Side-chain replacements in a nanobody against an InsH transposase domain

The nanobody covers a largely helical surface of the transposase InsH N-terminal domain-containing protein from the PVC group, where hydrophobic side chains lie between charged ones and beside a short loop. All complex structures are predictions, and every effect on binding is computed from them rather than measured.

Target sequence: MKRPISMALGKRKPKHDELFIATANLVTGPGHPFYTKLNEVLAEAGFDDFVERLCAEYYKEGGRPGIPPGVYFRMLFIGYFEGLDSQRGIAWRCADSLALRTFMGIALTEDTPVHASMTIIRQRLPESVFDKVFVFVLSLLQDQGLLRGKAVAIDATKTAATAAKK

Starting nanobody: EVQLVESGGGLVQAGGSLRLSCAASGRTSDTYFMGWFRQAPGKERTFVARIFVEADLTYYADSVKGRFTISRDNAKNTVYLQMNSLKPEDTAIYYCAANVGSVSRDDFDYWGQGTQVTVSS

Computed backbone of the complex, before any changes:
């Protein structure tokens, strides 16, 4: 809807020229039951602390903060569970979905990560980090009874982690 | 190859406690889970507990929840099983196990020789 950033100027729109819409007036769905439950389970397991510790040595101290590892891996799991083949497809899906923004912890006023940012992280992290994260999450989901008909083995998990890294 | 060595088994009175240790050596960087299984005389080996070696993600069999605690010391590549409120039914050979390839709690690649735990009534 009706004025207000670092992209080339498009003028399709205006937006907003109503300055605000109260969040209570937004039409929202009931949320995504799977991703909502997944976040609860990840929080109880300390997922974000785990991935930050696991990834810490591959980042510089200081400088511009990148995408938090927990956000990045949530995007990869979205790709895994929804069968998305590309980082561009994943980035588009995440940008387009209120439920996935909630899953990633990204406010309506924030941009979601773009595929180029995902590429940088993919190149920074070794394969062993991806394997450990996917085994952690998939085993947690198996223990919670949340895997729906998919056979899950470490070999299949490593294949999924490798595909997500592409 | 991962080698696993258990210790800490023994004889204990019902209601007592023991702590088992499992030291891992070899190519431990590829290990995702370590855990404990037990085998009573004449019975099949059954799952007790497991832990993700790089995090505090634990899982327990229903028969031991609240009584047993699995923990790890990654600096020493060692996993512990603290067994409290022991019952005669807990009498078994306890095996340490490790996996490198499966998220299944029942599909472990490497096994220790086992340590005997006997709980007298």
């Amino acid at each position: 809807m009706k004025r207000p950033i670092s992209m080339a100027l498009g003028k399709r729109k205006p937006k907003h020229d109503e300055l605000f819409i109260a969040t209570a007036n937004l039409v929202t769905g009931p949320g995504h039951p799977f991703y909502t439950k997944l976040n609860e389970v990840l929080a109880e397991a300390g997922f974000d602390d785990f991935v930050e510790r696991l990834c810490a040595e591959y980042y510089k101290e200081g400088g511009r903060p990148g995408i938090p590892p927990g956000v990045y891996f949530r995007m990869l799991f979205i790709g895994y569970f929804e069968g998305l083949d590309s980082q561009r497809g994943i980035a588009w899906r995440c940008a387009d979905s209120l439920a996935l923004r909630t899953f990633m912890g990204i406010a309506l006023t924030e941009d979601t990560p773009v595929h180029a940012s995902m590429t940088i992280i993919r190149q920074r992290l070794p394969e062993s980090v991806f394997d450990k994260v996917f085994v952690f999450v998939l085993s947690l989901l198996q223990d919670q009874g949340l895997l729906r008909g998919k056979a899950v083995a470490i070999d299949a998990t490593k294949t999924a982690a490798t595909a997500a890294k592409k | 190859e991962v080698q696993l060595v258990e210790s800490g088994g023994g004889l204990v009175q019902a209601g007592g406690s023991l702590r088992l240790s499992c030291a891992a050596s070899g190519r431990t960087s590829d290990t995702y889970f370590m855990g404990w299984f037990r085998q009573a005389p004449g019975k099949e080996r059954t799952f007790v507990a497991r832990i993700f070696v790089e995090a505090d993600l634990t899982y327990y069999a229903d028969s031991v929840k609240g009584r047993f605690t699995i923990s790890r010391d990654n600096a020493k590549n060692t996993v512990y099983l603290q067994m409290n409120s022991l019952k005669p039914e807990d009498t078994a050979i306890y095996y340490c196990a490790a996996n490198v390839g499966s998220v299944s709690r029942d599909d472990f690649d490497y096994w220790g020789q086992g340590t005997q735990v006997t709980v007298s009534s």

Numbering is sequential along each chain, without an antibody scheme. At the start, the nanobody's CDR1 and CDR2 cover target Phe50 and the helix bearing Lys132, Val135, Phe136, Ser139, Leu140 and Asp143, while CDR3 reaches target Val152, Ile154 and Asp155. Every replacement is in the nanobody, and each variant is compared with the parent sequence, the best design up to that point.

1. With leucine in place of Gly101 and aspartate in place of Val103, both in CDR3, the variant ranks far worse. Gly101 forms backbone hydrogen bonds with target Ile154 and Asp155, and Val103 rests on target Ser139 and Val152. The variant has no reliable pose, perhaps because leucine crowds the backbone pairing or aspartate brings charge to a partly nonpolar site.

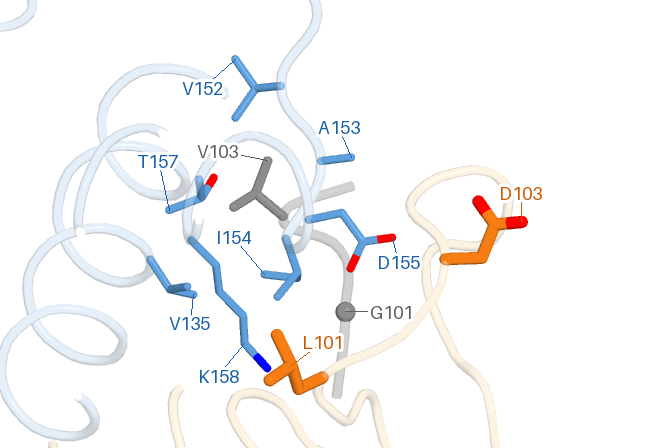
Leu101 and Asp103 overlaid on the parent pose near target Val152, Ile154 and Asp155, with old side chains gray, new ones orange and target residues blue. In every panel, a dashed line is a polar contact in that particular model; the description keeps to bonds found in a majority of the models.

2. Tyrosine in place of Phe52 in CDR2, together with leucine in place of Val103, strengthens the modelled interaction. Tyr52 keeps the ring's contacts with target Phe50, Val135 and Phe136 and adds a hydrogen bond to the backbone of target Lys132. Position 103 moves from target Ser139 and Val152 to Val135 and Thr157. Either change could account for the gain, and both enter the parent sequence.

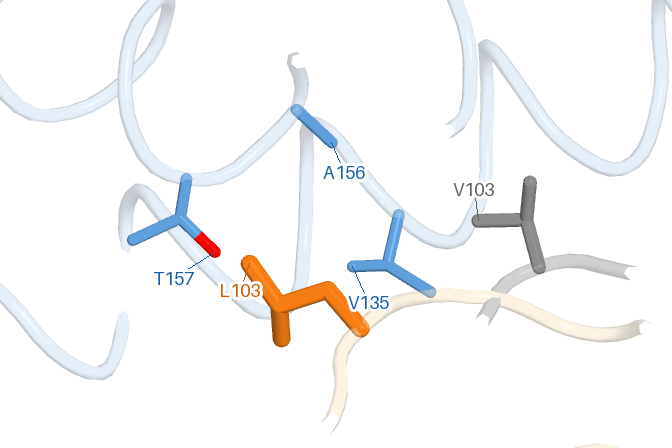
Leucine in place of Val103 near target Val135 and Thr157, with the old binder overlaid on the new pose.

3. Methionine in place of Leu57 in CDR2 ranks worse. Both side chains lie against target Phe136 and Leu140, so the contacts do not explain the loss. Branched leucine may fit this hydrophobic patch more snugly than flexible methionine.

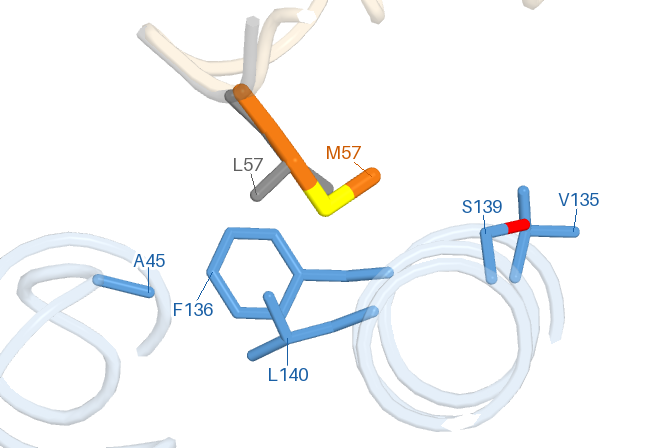
Methionine in place of Leu57 beside target Phe136 and Leu140.

4. Valine in place of Ala55 in CDR2 and serine in place of Leu57 make the modelled interaction far weaker. In the parent, Ala55 touches target Phe50 and Phe136, next to the patch that Leu57 covers. The variant cannot be placed with confidence, which could reflect added bulk at 55, lost hydrophobic surface at 57, or both.

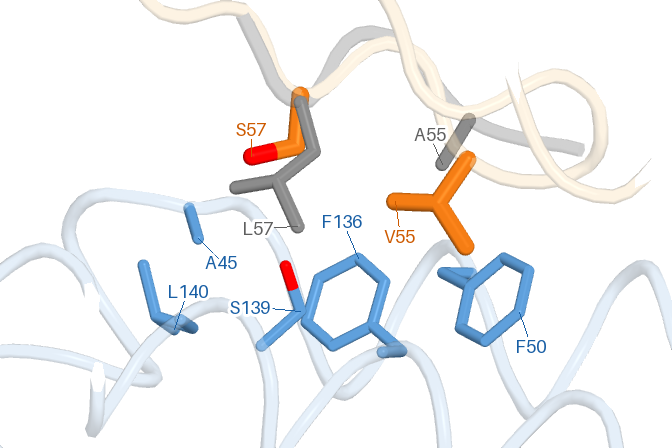
Val55 and Ser57 overlaid on the parent pose near target Phe50, Phe136 and Leu140.

5. A variant with serine in place of Phe33 in CDR1 and asparagine in place of Asp106 in CDR3 ranks far worse. Its binding position is uncertain. Phe33 sits against target Val135, whereas Asp106 has no consistent target contact, so losing the ring is the likelier cause, although the pair does not isolate it.

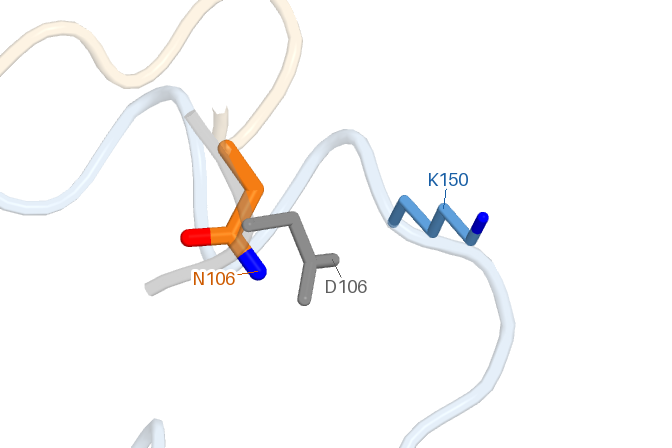
Asparagine in place of Asp106 near target Lys150, overlaid on the parent pose.

6. The modelled interaction weakens sharply with aspartate in place of Phe33 and isoleucine in place of Tyr59 in CDR2. The parent's rings meet target Val135 and Asp143, respectively, and without them no dependable pose emerges. A carboxylate would be a poor neighbour for valine, but either replacement may contribute.

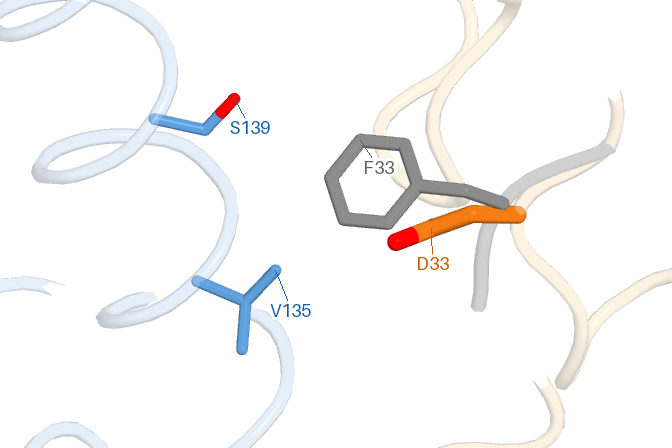
Aspartate in place of Phe33 near target Val135 and Ser139, overlaid on the parent pose.

7. Glycine in place of Leu57, combined with arginine in place of Tyr59, ranks far worse. Arginine could in principle pair with target Asp143, which Tyr59 touches, but the prediction settles on no clear arrangement. Glycine removes the side chain covering target Phe136 and Leu140, a plausible cost that cannot be separated from the change at 59.

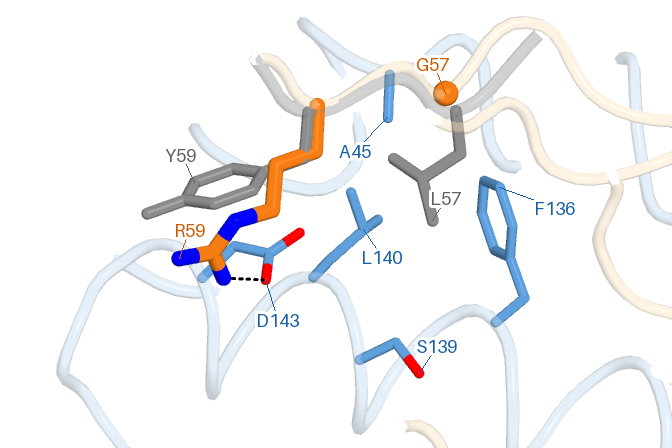
Gly57 and Arg59 with target Phe136, Leu140 and Asp143.

8. Methionine in place of Phe33 gives a much weaker modelled interaction. The parent's ring contacts target Val135, while the variant lacks a credible pose. Since this replacement comes alone, it suggests that hydrophobicity is not enough here and that the flat, rigid ring matters.

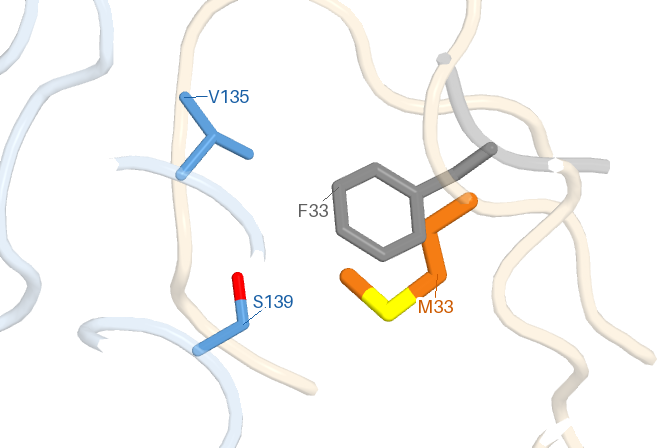
Methionine in place of Phe33 beside target Val135 and Ser139.

9. With glutamate in place of Arg50 in CDR2 and glycine in place of Leu103, the design ranks far worse. Arg50 forms a salt bridge with target Asp143, which glutamate would tend to repel, and glycine gives up the side chain lying on target Val135 and Thr157. No trustworthy pose remains to distinguish these effects.

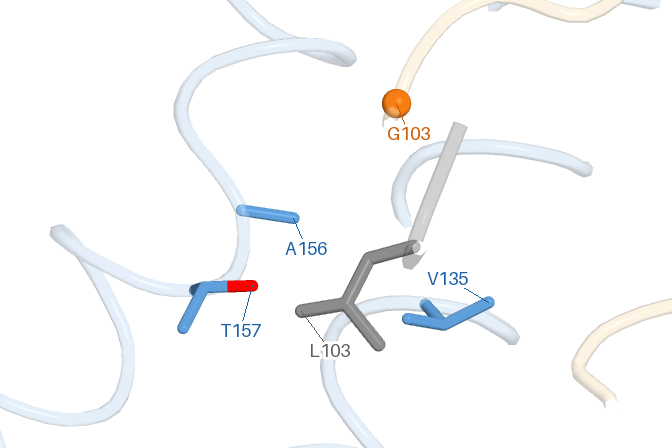
Glycine in place of Leu103 near target Val135 and Thr157, overlaid on the parent pose.

10. Aspartate in place of Arg105 in CDR3 leaves the modelled interaction about the same. Arg105 touches target Gln142 and forms a salt bridge with target Asp143, while Asp105 has no persistent partner on the target. A backbone hydrogen bond also appears between binder Glu54 and target Arg53. The lost bridge seems dispensable or compensated, and the parent sequence is retained.

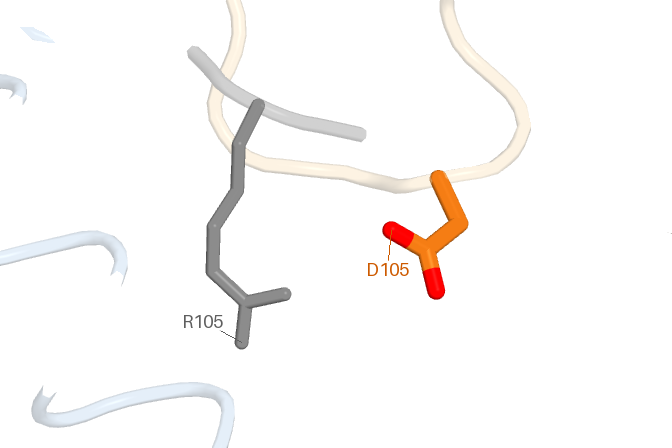
Aspartate in place of Arg105, with the old binder overlaid on the new pose and no target residue close enough to draw.

11. Leucine in place of Tyr32 in CDR1 ranks worse. It keeps tyrosine's contacts with target Lys132 and Val135 and adds target Phe50, but the pose shifts. Binder Asp30 gains a salt bridge with target Lys132, against which binder Glu54 no longer packs. Binder Tyr52 leaves target Val135 and moves its hydrogen bond from the backbone of Lys132 to that of Ser139. Tyr32 may therefore help hold CDR2 in a more favorable position.

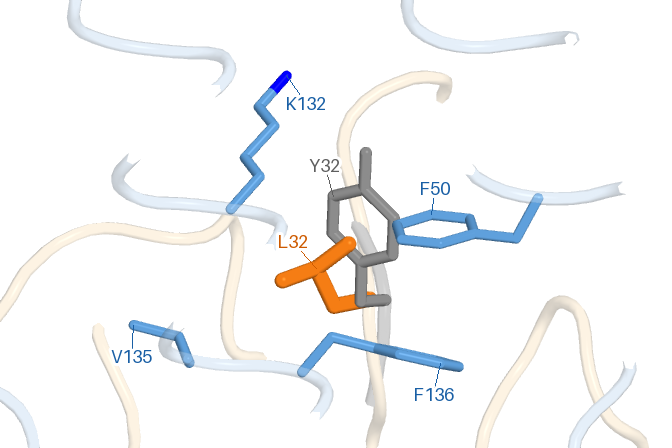
Leucine in place of Tyr32 near target Phe50, Lys132 and Val135, with the old binder overlaid on the new pose.

12. Tryptophan in place of Leu57 and glutamine in place of Arg105 greatly weaken the modelled interaction. The variant's placement is unresolved. Because Arg105 and its bridge to target Asp143 could be lost with little effect in variant 10, suspicion falls on tryptophan, which may be too large for leucine's site on target Phe136 and Leu140.

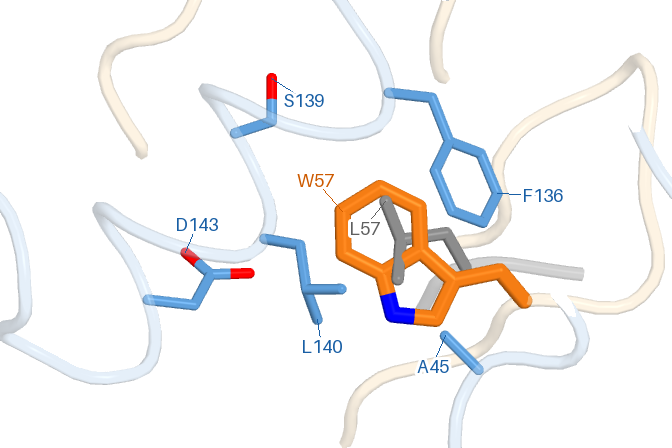
Tryptophan in place of Leu57 near target Phe136, Leu140 and Asp143.

13. Tyrosine in place of Glu54 in CDR2 ranks better. Glu54 touches target Phe50 and Lys132 and forms a salt bridge with the lysine, whereas Tyr54 only packs against Lys132. These contacts do not by themselves explain the gain, though a ring may cover the lysine's hydrocarbon chain well and cost less to remove from water. Tyr54 joins the parent sequence.

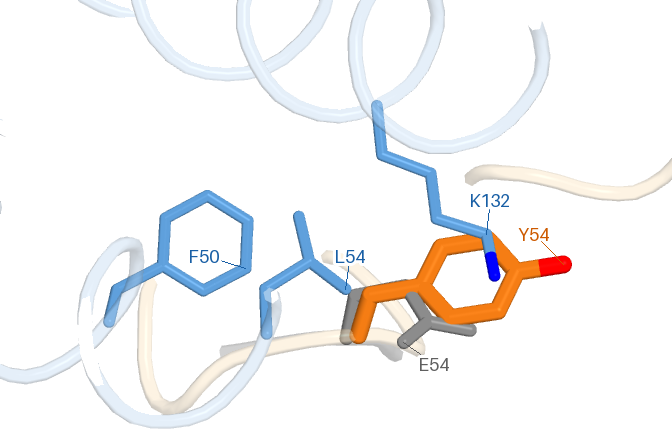
Tyrosine in place of Glu54 near target Phe50 and Lys132.

14. The modelled interaction becomes far weaker with tryptophan in place of Tyr52. Tyrosine fits among target Phe50, Val135 and Phe136 and hydrogen-bonds to the backbone of target Lys132, but the variant has no well-defined pose. A site that accepts phenylalanine and tyrosine probably lacks room for a double ring.

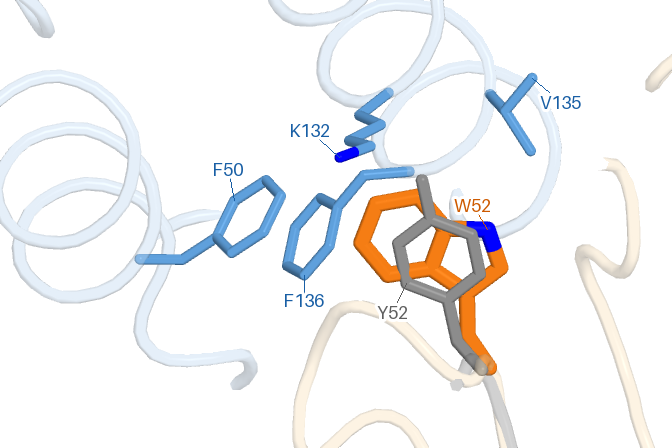
Tryptophan in place of Tyr52 among target Phe50, Lys132, Val135 and Phe136, overlaid on the parent pose.

15. Tyrosine in place of Phe33 ranks worse. In the current parent, Phe33 contacts target Val135, Ser139 and Ile154. Tyr33 keeps only Ser139, to which it forms a hydrogen bond, and that bond apparently does not repay the two lost hydrophobic contacts.

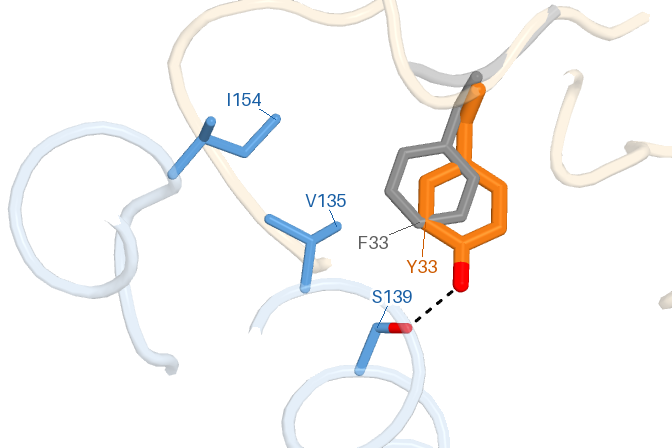
Tyrosine in place of Phe33 beside target Val135, Ser139 and Ile154.

16. Phenylalanine in place of Ala55, with threonine in place of Ser104 in CDR3, ranks far worse. The variant cannot be positioned reliably. Ser104 only grazes target Gln142 and Ala151, while Ala55 lies against target Phe50 and Phe136. Crowding at 55 would fit both this result and variant 4, but neither tests it alone.

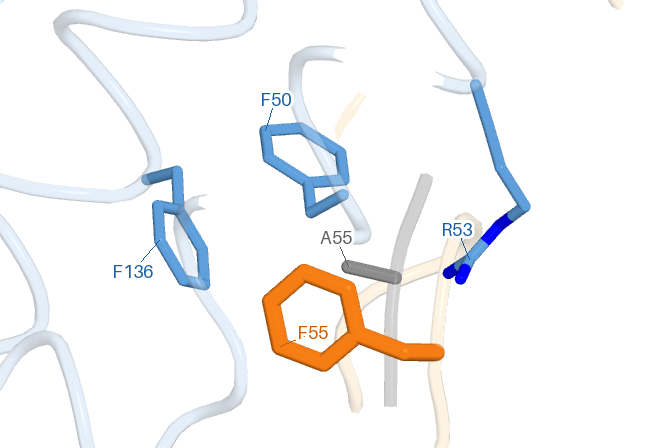
Phenylalanine in place of Ala55 near target Phe50, Arg53 and Phe136.

17. With asparagine in place of Leu103, the ranking is essentially unchanged. In the current parent, Leu103 rests on target Leu138, Ser139, Val152 and Ile154 and forms a backbone hydrogen bond with Val152. Asn103 merely brushes target Ala153, Ile154 and Asp155. The contacts do not explain why this costs so little, and leucine stays in the parent sequence.

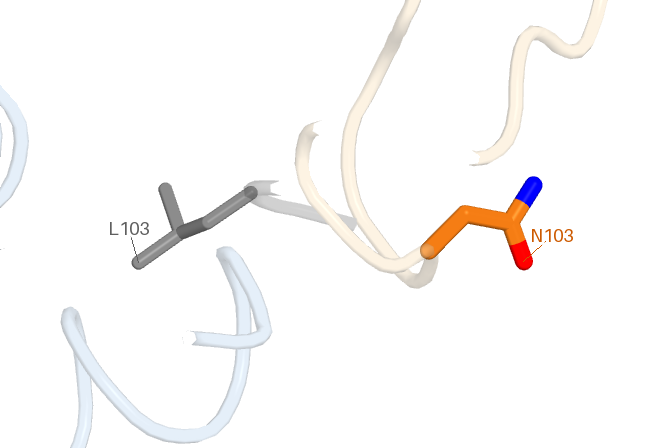
Asparagine in place of Leu103, with the old binder overlaid on the new pose and no target residue close enough to draw.

The best design overall is variant 13, which carries Tyr52, Tyr54 and Leu103. It ranks far better than the starting nanobody, and its interface is predicted with moderate confidence.

Final nanobody: EVQLVESGGGLVQAGGSLRLSCAASGRTSDTYFMGWFRQAPGKERTFVARIYVYADLTYYADSVKGRFTISRDNAKNTVYLQMNSLKPEDTAIYYCAANVGSLSRDDFDYWGQGTQVTVSS

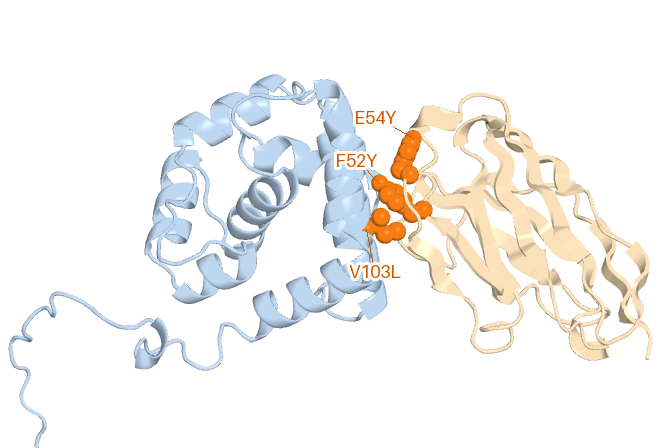
The final complex, with the target pale blue, the binder pale orange and side chains that differ from the start as orange spheres.

The predictions favor a binder that closely covers target Phe50, Val135, Phe136 and Leu140 with CDR1 and CDR2. The clearest preferences are phenylalanine at binder position 33, tyrosine at 32, a single aromatic ring at 52 and leucine at 57. At 54, tyrosine against target Lys132 is preferred to a salt-bridging glutamate. Keeping small residues at 55 and 101, Tyr59, and Arg50 opposite target Asp143 is prudent, although these were changed only in pairs. CDR3 shows some latitude, since neither leucine at 103 nor the salt bridge from 105 appears essential.

The predictions argue against tryptophan at 52, methionine at 33 or 57, leucine at 32 and an added hydroxyl on the ring at 33. Less directly, they also disfavor small polar residues at 33, extra bulk at 55 and large changes of size at 57.